Nanobody mutations against a bacterial TrmB-domain protein

The target was a bacterial transcription regulator TrmB N-terminal domain-containing protein.

Target sequence: MLKESLLQLGLDDKEASIYLASLELGPCAIQDIAKKSGIKRSTIYGIISDLKTRNLFTETVKGKKRLFIAASPETLGSLIERQRTLLEKILPELRGISNAELGKPKIRFYETLEEVRSVYSSTIEGTHKEILSIASYESGSLFLGREWIVNYIRKRVEKGIANRAIISNALSSSEITSSDATSLRQTKLLPSGKHFVTDIEIYGDKILIVSFEKEHWAVVIESQTISAMMKMVFSIMWDGLPDAN

Starting nanobody, numbered sequentially along the chain: QVQLQESGGGLVQAGGSLKLSCTASGLTSNTLELGWFRQIARKKREFVASIYYINGITNYLDSVKGRFIISRDDAKNTLYLQMNSLKPEDTAVYYCAAYVRLDDDPYGESKTYWGQGTQVTVSS

In silico complex, binder last:
């Protein structure tokens, strides 16, 4: 009953047996776990190593003895939380695969900070050499975090991906443009009196659209035709705006 | 209406310190960024420092980092600029600014409000 329930929570047969044996024994040597579980000592070493990477086991040394300790049952909640987080991370891509079978553009929807950060990281992966941005830098700093954005920009530059950005004309925007030369970037400002609270990134055959404030979501649209049209719209805006400074 | 009033300017010797104050009225949750600019004669206004209204993240011109500290006191509706290790090239009229959206529309209108300025003069 308990073992069957642990299997349903993601432990395999031997992992569950070892965990239960160790819980009953408390801190103990491998041979004690082997006797209690009926599993060979050589097998237990490998399984405990795997369980330690999942935070379900620890070890300590008392004198010359190595003692092994099953994590408290409360830490099983952490196991489930990690699996839930992993599912949330991959779910948009799985949905995108489903939509591709219908002959439609791939559309993926993202809601959490971790998901949105992950999708921004994906904009600097692939073979494209330029990202076109229409952005609210102050809203992005609020949502993504300043240090995270600085690291993202550094990585983009390391990969040689150029950026043309149209940004909100906020107070700090002039400081942002002062780093253009070291950031592989050209920046233009929106006219005074206009603002965005969203972000649009155009790269390869993809468009990322992010709402940073009230709605807090991101969408990636993968379509050669839509991306090409948005690049043309960006180009018209870009040519119509004066250079920064 | 947002109204901004600077104070605290004056004459100071190089290496000295000044603290500028800006009292603000009419700030709302639609305020996005508060900051300081300076204008040296016959040049465009130059960004000095800012603070995002909601979360307090600060931004600085590189040449003033480590010397100037922007802060605010929400209870007094006052923005501060602590200026340390002042140099003659810091001589300027300093302006307080507020960047405000005019409605709740994510694609709507915004405006920058300015104070009247306060003179800071740093002598050799």
């Amino acid at each position: 009953m308990l073992k069957e329930s642990l299997l349903q929570l993601g432990l395999d047969d031997k992992e569950a047996s070892i965990y239960l044996a160790s819980l009953e024994l408390g801190p103990c040597a491998i041979q004690d776990i082997a006797k209690k579980s009926g599993i060979k000592r050589s097998t237990i070493y490998g399984i405990i190593s795997d369980l330690k990477t999942r935070n379900l086991f620890t070890e300590t040394v008392k004198g010359k003895k190595r003692l092994f300790i099953a994590a408290s049952p409360e830490t099983l909640g952490s196991l489930i939380e990690r699996q839930r987080t992993l599912l949330e991370k991959i779910l948009p891509e799985l949905r995108g695969i489903s939509n591709a079978e219908l002959g439609k553009p791939k559309i993926r929807f993202y809601e959490t900070l971790e998901e949105v950060r992950s999708v921004y990281s994906s904009t600097i992966e692939g073979t494209h050499k330029e990202i076109l941005s229409i952005a609210s830098y102050e809203s992005g700093s609020l949502f993504l975090g300043r240090e995270w954005i600085v690291n993202y920009i550094r990585k983009r530059v390391e990969k040689g991906i150029a950026n043309r950005a149209i940004i909100s004309n906020a107070l700090s925007s002039s400081e942002i443009t002062s780093s253009d030369a070291t950031s592989l970037r050209q920046t233009k400002l929106l006219p005074s009196g206009k603002h965005f609270v969203t972000d649009i990134e155009i790269y390869g055959d993809k468009i990322l659209i992010v709402s940073f404030e009230k709605e807090h979501w991101a969408v990636v649209i993968e379509s050669q035709t839509i991306s090409a049209m948005m690049k043309m719209v960006f180009s018209i805006m870009w040519d119509g705006l004066p250079d920064a400074n | 209406q947002v109204q901004l009033q600077e104070s605290g300017g004056g004459l100071v010797q190089a290496g000295g310190s000044l603290k500028l104050s800006c009292t603000a009225s009419g700030l709302t949750s639609n305020t996005l960024e508060l900051g300081w600019f300076r204008q040296i004669a016959r040049k465009k206004r130059e960004f000095v420092a800012s603070i995002y209204y909601i979360n307090g993240i600060t931004n600085y011109l590189d040449s003033v980092k480590g010397r100037f500290i922007i802060s605010r006191d929400d209870a007094k509706n006052t923005l501060y600029l602590q200026m340390n290790s002042l140099k003659p090239e810091d001589t300027a009229v300093y302006y307080c600014a507020a960047y405000v959206r005019l409605d709740d529309d994510p694609y709507g209108e915004s405006k920058t409000y300015w104070g009247q300025g306060t003179q800071v003069t740093v002598s050799s």

All structures and outcomes here came from computational prediction, and none was measured in an assay.

The first candidate made S50→G in CDR2 and T112→V in CDR3 of the starting design, which served as the parent. Both old residues grazed the target's L171, and S50 also its S172. The pair was predicted to hurt binding. The model could not place this nanobody reliably, and such faint original contacts did not explain why.

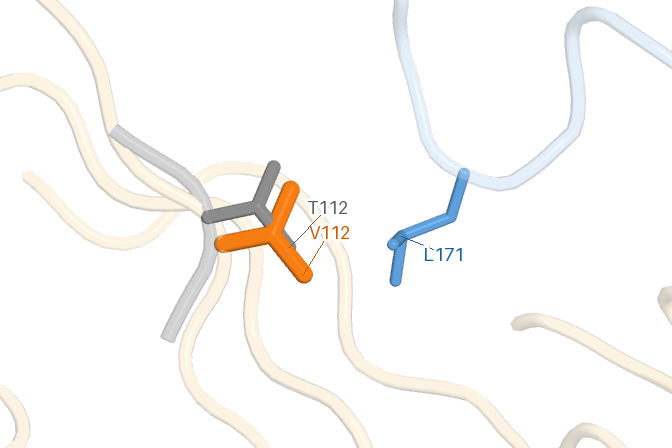
T112→V is shown near target L171, with the old side chain gray, the new one orange and target residues blue. The close-ups each come from a single predicted structure, whose polar contacts are dashed; a bond that most other predictions lack is treated as absent in the text.

Next came N59→R in CDR2 and S110→R in CDR3. N59 had hydrogen-bonded to target R146 and rested against S172, while S110 had bonded to the backbone of target G193 and K194 and touched H195. The computed outcome against the parent was a loss. No trustworthy complex emerged. Arginine may have been too long at either site, and each added positive charge near a basic target residue.

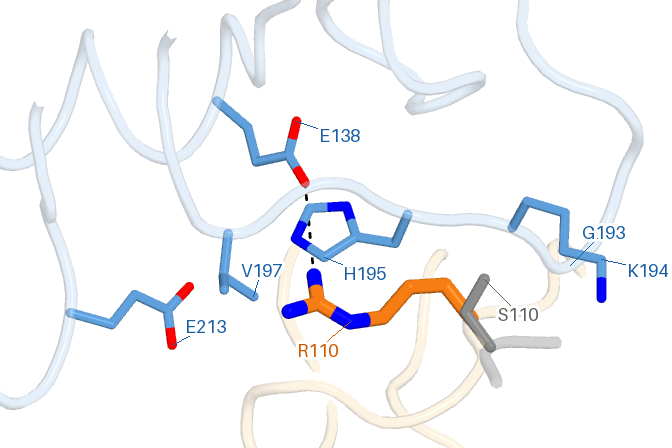
S110→R is shown with target G193, K194 and H195.

Y52→N and N55→Y swapped residue types within CDR2. Y52 had lain against the target's helical E138 and S141, and N55 against its L142. In this variant, the predicted interaction was weakened. Its placement was uncertain, so losing the ring at 52 and adding bulk at 55 both remained possible causes.

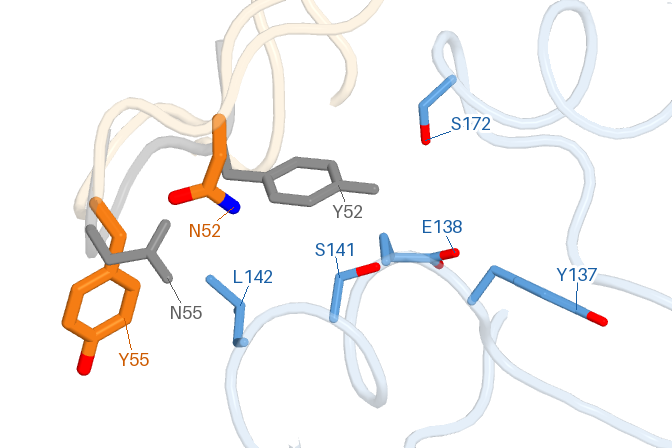
Y52→N and N55→Y are shown with target E138, S141 and L142.

Another candidate combined I54→S in CDR2 with R101→L in CDR3. I54 had no lasting contact, whereas R101 formed a salt bridge with target E213. With these mutations, binding was predicted to be better, and the candidate became the parent. S54 brushed target L142, and L101 settled against H195. The binder's L32 and Y99 also gained contact with H195, and its Y52 with L142, although D105 and Y107 lost hydrogen bonds to the target. Closer packing around H195 may have outweighed the salt bridge, but neither mutation was tested alone.

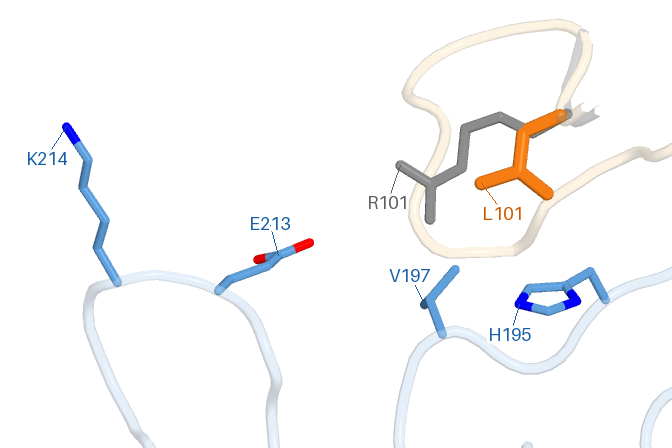
R101→L is shown with target H195, V197 and E213.

L32→V in CDR1 was paired with S110→L. L32 had touched target E138 and H195, and S110 had shared a backbone hydrogen bond with target G193. Modelled binding was severely impaired, with no reliable arrangement of the chains. Valine may have been too short to span the gap at 32. Leucine, like arginine earlier, may have crowded position 110 where it ran close to the target's backbone.

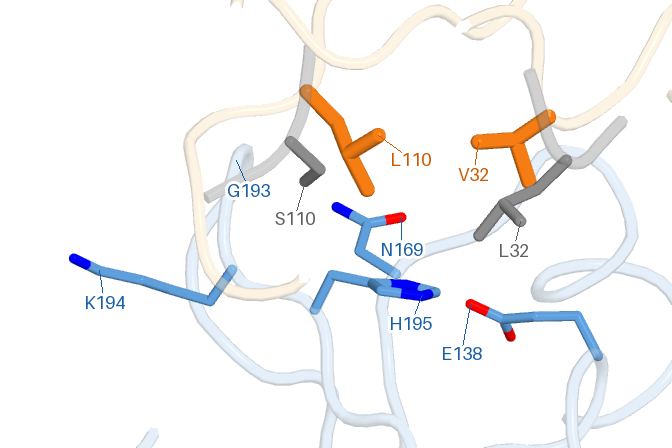
L32→V and S110→L are shown with target E138, G193, K194 and H195.

S54→E and Y107→F altered residues with only glancing contacts, to target L142 and H195 respectively. They were predicted to leave the nanobody about as good a binder, so the parent stayed. E54 leaned on L142, F107 met target F196, and the binder's P106 gained a backbone hydrogen bond with V197. These additions were apparently too peripheral to matter.

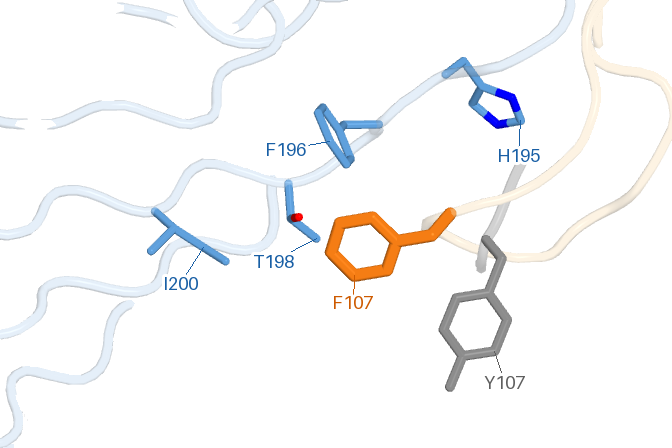
Y107→F is shown with target H195, F196 and T198.

The following candidate carried E33→S in CDR1 and N59→D. E33 had hydrogen-bonded to the backbone of target L171 and S172 and to the S172 side chain, while N59 had bonded to R146. In the prediction, the pair seemed to hurt binding. S33 bonded to target E138 instead, and D59 formed a salt bridge with R146. The binder's L32 lost H195, and its N55 lost L142. Glutamate can accept hydrogen bonds from backbone amides, and serine was probably too short to keep that hold on the target loop.

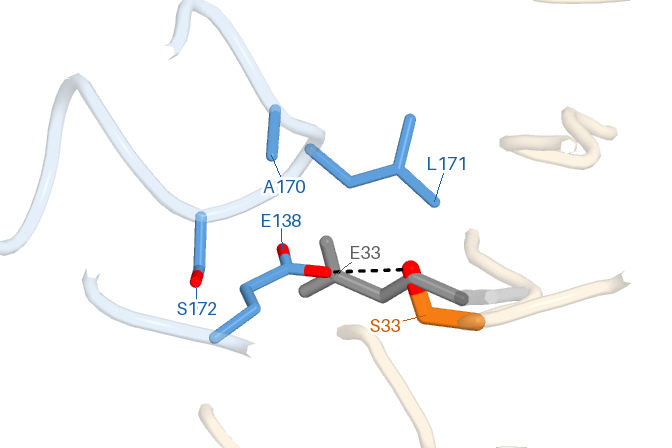
E33→S is shown with target E138, L171 and S172.

S54→K came with P106→L in CDR3. The old residues had only skimmed target L142 and V197 respectively. The predicted outcome was a gain, and this candidate became the parent. K54 had no persistent contact in this model, L106 still only skimmed V197, and the binder's Y52 lost L142. The contacts did not account for the improvement.

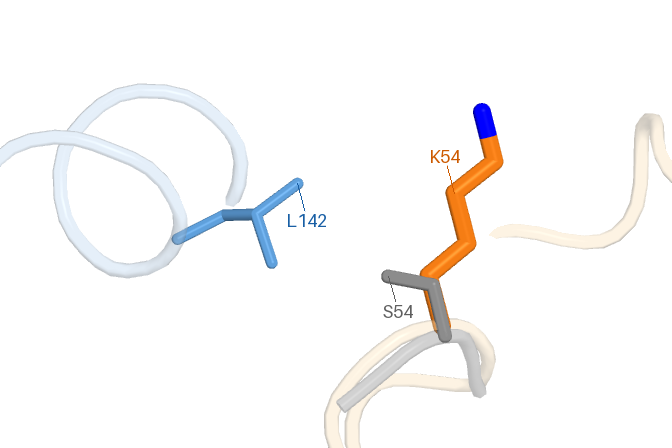
S54→K is shown with target L142.

N59→W and L106→F introduced aromatic rings. N59 had still bonded to target R146 and touched S172, and L106 had lain lightly against V197. The modelled interaction was roughly preserved, and the parent was kept. W59 spread over target Y137, S172 and I176, F106 found no steady partner, and the binder's Y52 lost S141. New packing at 59 may have offset the lost hydrogen bond, which suggested that size alone had not been arginine's problem there.

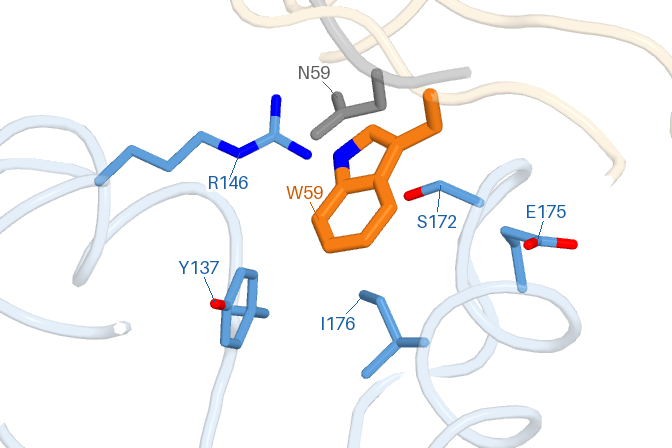
N59→W is shown with target Y137, R146, S172 and I176.

Y52→Q was then combined with L101→F. Y52 had covered target E138 and S141, and L101 had rested on H195. Binding was expected to be much poorer. Q52 hardly reached the helix, although F101 touched both H195 and V197. The binder's N59 lost its bond to R146, and its E33 came close to the similarly charged target E138. Removing the tyrosine ring may have unsettled this region, though a cost from F101 could not be excluded.

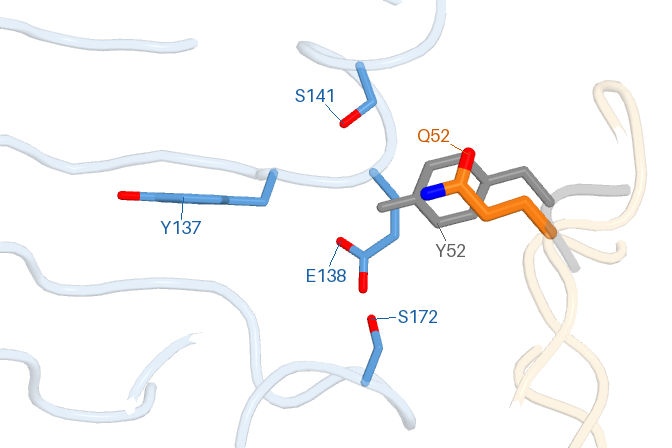
Y52→Q is shown with target Y137, E138 and S141.

N55→S and I57→E both fell in CDR2. N55 had touched target L142, and I57 had lain against S141 and R146. Predicted binding was improved, making this candidate the parent. S55 kept the L142 contact, while E57 hydrogen-bonded to S141 and formed a salt bridge with R146. Glutamate plausibly suited these polar partners better than isoleucine had, but the smaller residue at 55 may also have helped.

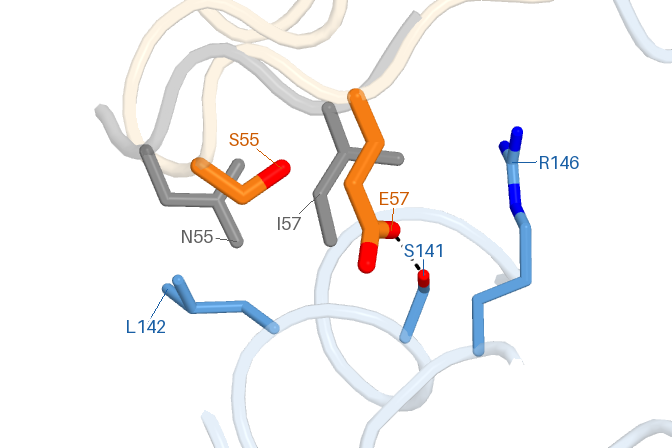
N55→S and I57→E are shown with target S141, L142 and R146.

Y52→M and Y107→H replaced one tyrosine that lay against target E138 and S141 and another that by then had no stable contact. They were predicted to leave a weaker binder. M52 kept only E138, and H107 engaged nothing consistently. The binder's L32 lost H195, and its E57 lost the salt bridge to R146. Position 52 was the likelier cause, as flexible methionine would not reproduce a broad, flat ring.

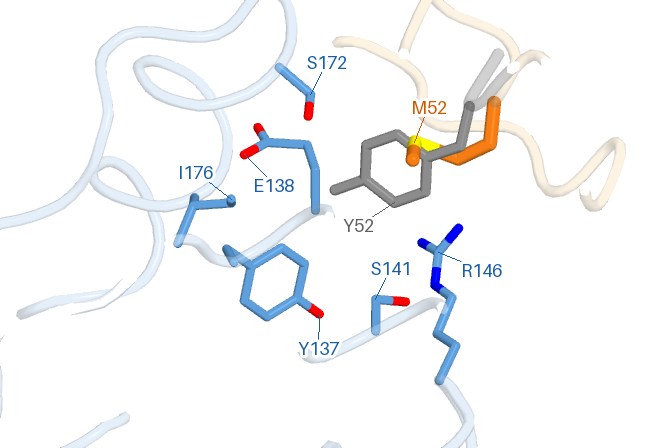
Y52→M is shown with target Y137, E138, S141 and R146.

L32→I and E33→R changed neighbors in CDR1. L32 had bridged target E138 and H195, and E33 had gripped the L171–S172 loop through hydrogen bonds. The pair seemed to hurt computed binding badly, and no dependable complex was found. Arginine could not accept hydrogen bonds as glutamate had. Isoleucine, like valine, branches near the backbone and may have fitted poorly at 32.

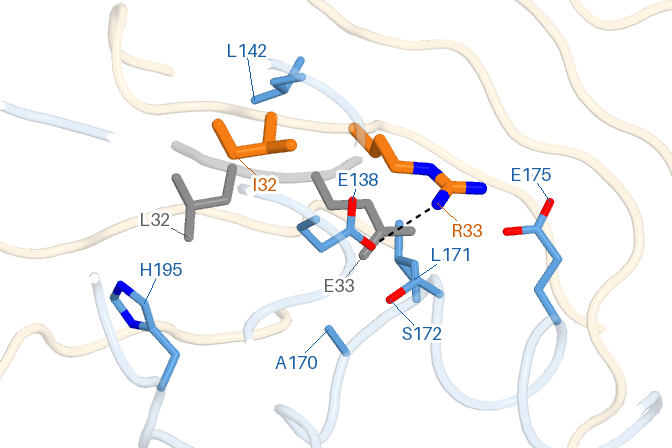
L32→I and E33→R are shown with target E138, L171, S172 and H195.

In the candidate with E57→F and Y107→L, the old glutamate had bonded to target S141 and R146, while the tyrosine had no regular partner. The predicted outcome was a wash, and the parent remained. F57 lay against S141 and R146, and L107 stayed unengaged. An aromatic face can pair favorably with arginine, which may have compensated for the salt bridge.

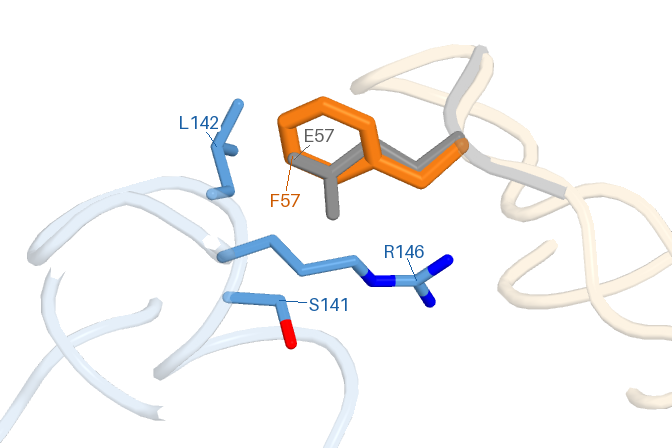
E57→F is shown with target S141, L142 and R146.

Y52→L was joined by A97→K in CDR3. Y52 had contacted target E138 and S141, and A97 had sat against L171. The modelled interaction was greatly weakened. L52 retained only E138, while K97 still touched L171. Leucine probably covered too little of the helix, and a long, charged lysine beside the target's hydrophobic L171 may have added to the cost.

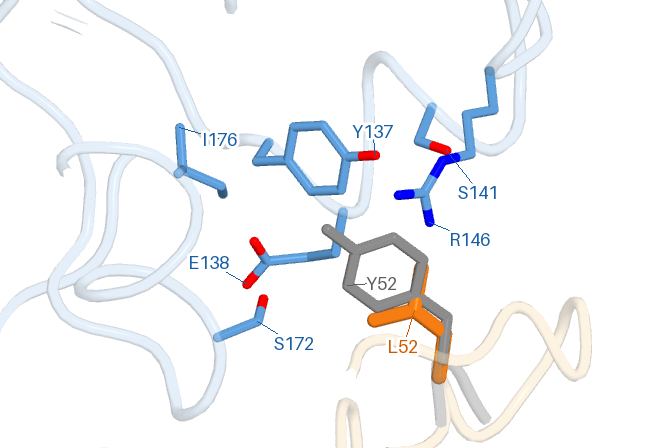
Y52→L is shown with target Y137, E138 and S141.

S55→N restored the starting residue, alongside Y99→N in CDR3. S55 had touched target L142, while Y99 had lain across N169, A170, L171 and H195 and hydrogen-bonded to H195. Binding was predicted to be far poorer. N55 still met L142, but N99 kept only L171, and the binder's S110 lost its bond to the K194 backbone. Since earlier parents had accommodated N55, the main cause was probably the loss of a ring linking two target loops.

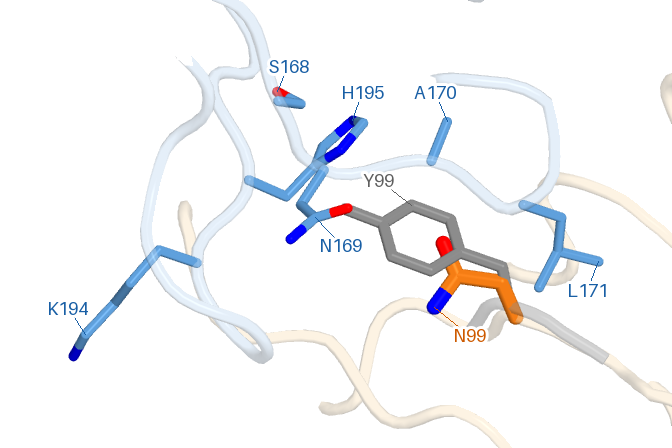
Y99→N is shown with target N169, A170, L171 and H195.

L34→V in CDR1 accompanied Y107→N. L34 had only brushed target L171, and Y107 had remained unengaged. Predicted binding was essentially preserved, so the parent stood. V34 brushed L171 in turn, and N107 found no lasting partner, suggesting that neither side chain contributed much.

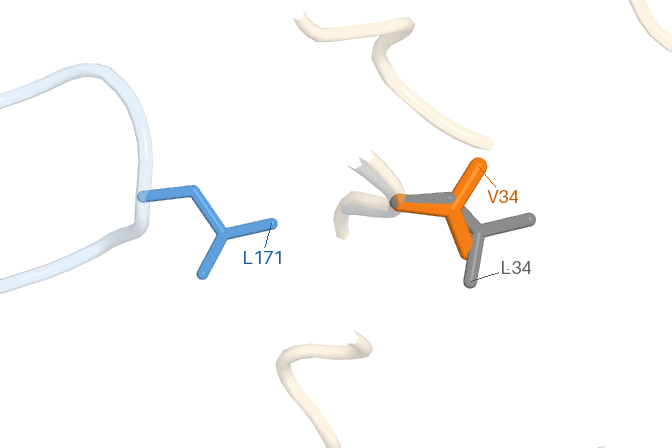
L34→V is shown with target L171.

The best design overall carried I54→K, N55→S, I57→E, R101→L and P106→L. It was predicted to bind far better than the start, with a confidently modelled interface in which its K54 did touch target L142.

Final sequence: QVQLQESGGGLVQAGGSLKLSCTASGLTSNTLELGWFRQIARKKREFVASIYYKSGETNYLDSVKGRFIISRDDAKNTLYLQMNSLKPEDTAVYYCAAYVLLDDDLYGESKTYWGQGTQVTVSS

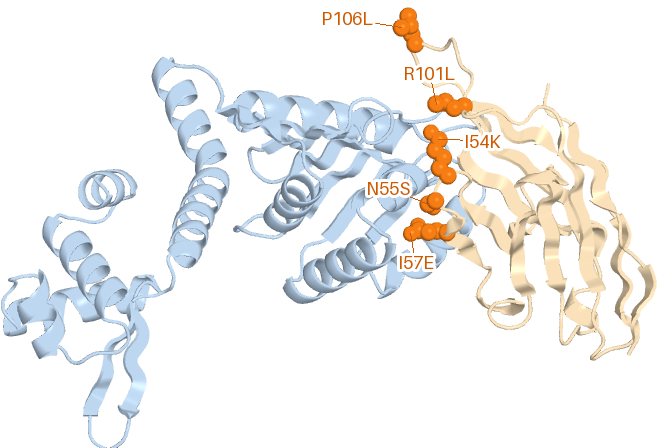
The final complex is shown with the target pale blue, the binder pale orange and side chains that differ from the start as orange spheres.

The predictions favored a binder that enclosed target L171 with framework F37 and F47, a small A97 and the ring of Y99, while glutamate at 33 hydrogen-bonded to the L171–S172 loop. Around target H195, they favored Y99 with leucines at 32 and 101. A small serine at 110 suited the backbone of target G193 and K194, with the binder's E109 pairing with the K194 side chain. Along the target's E138, S141 and L142, they favored tyrosine at 52 and a small residue at 55. Near target R146, glutamate or phenylalanine served at 57, and asparagine or tryptophan at 59, while the binder's positions 54 and 107 accepted varied chemistry.

The changes to avoid, each inferred from paired mutations, were replacing the binder's Y52, Y99 or E33, putting valine or isoleucine at 32, enlarging 110, and placing positive charge at 59 or 97. Well-fitted rings and hydrogen bonds to the target's backbone appeared to matter more than simply adding salt bridges.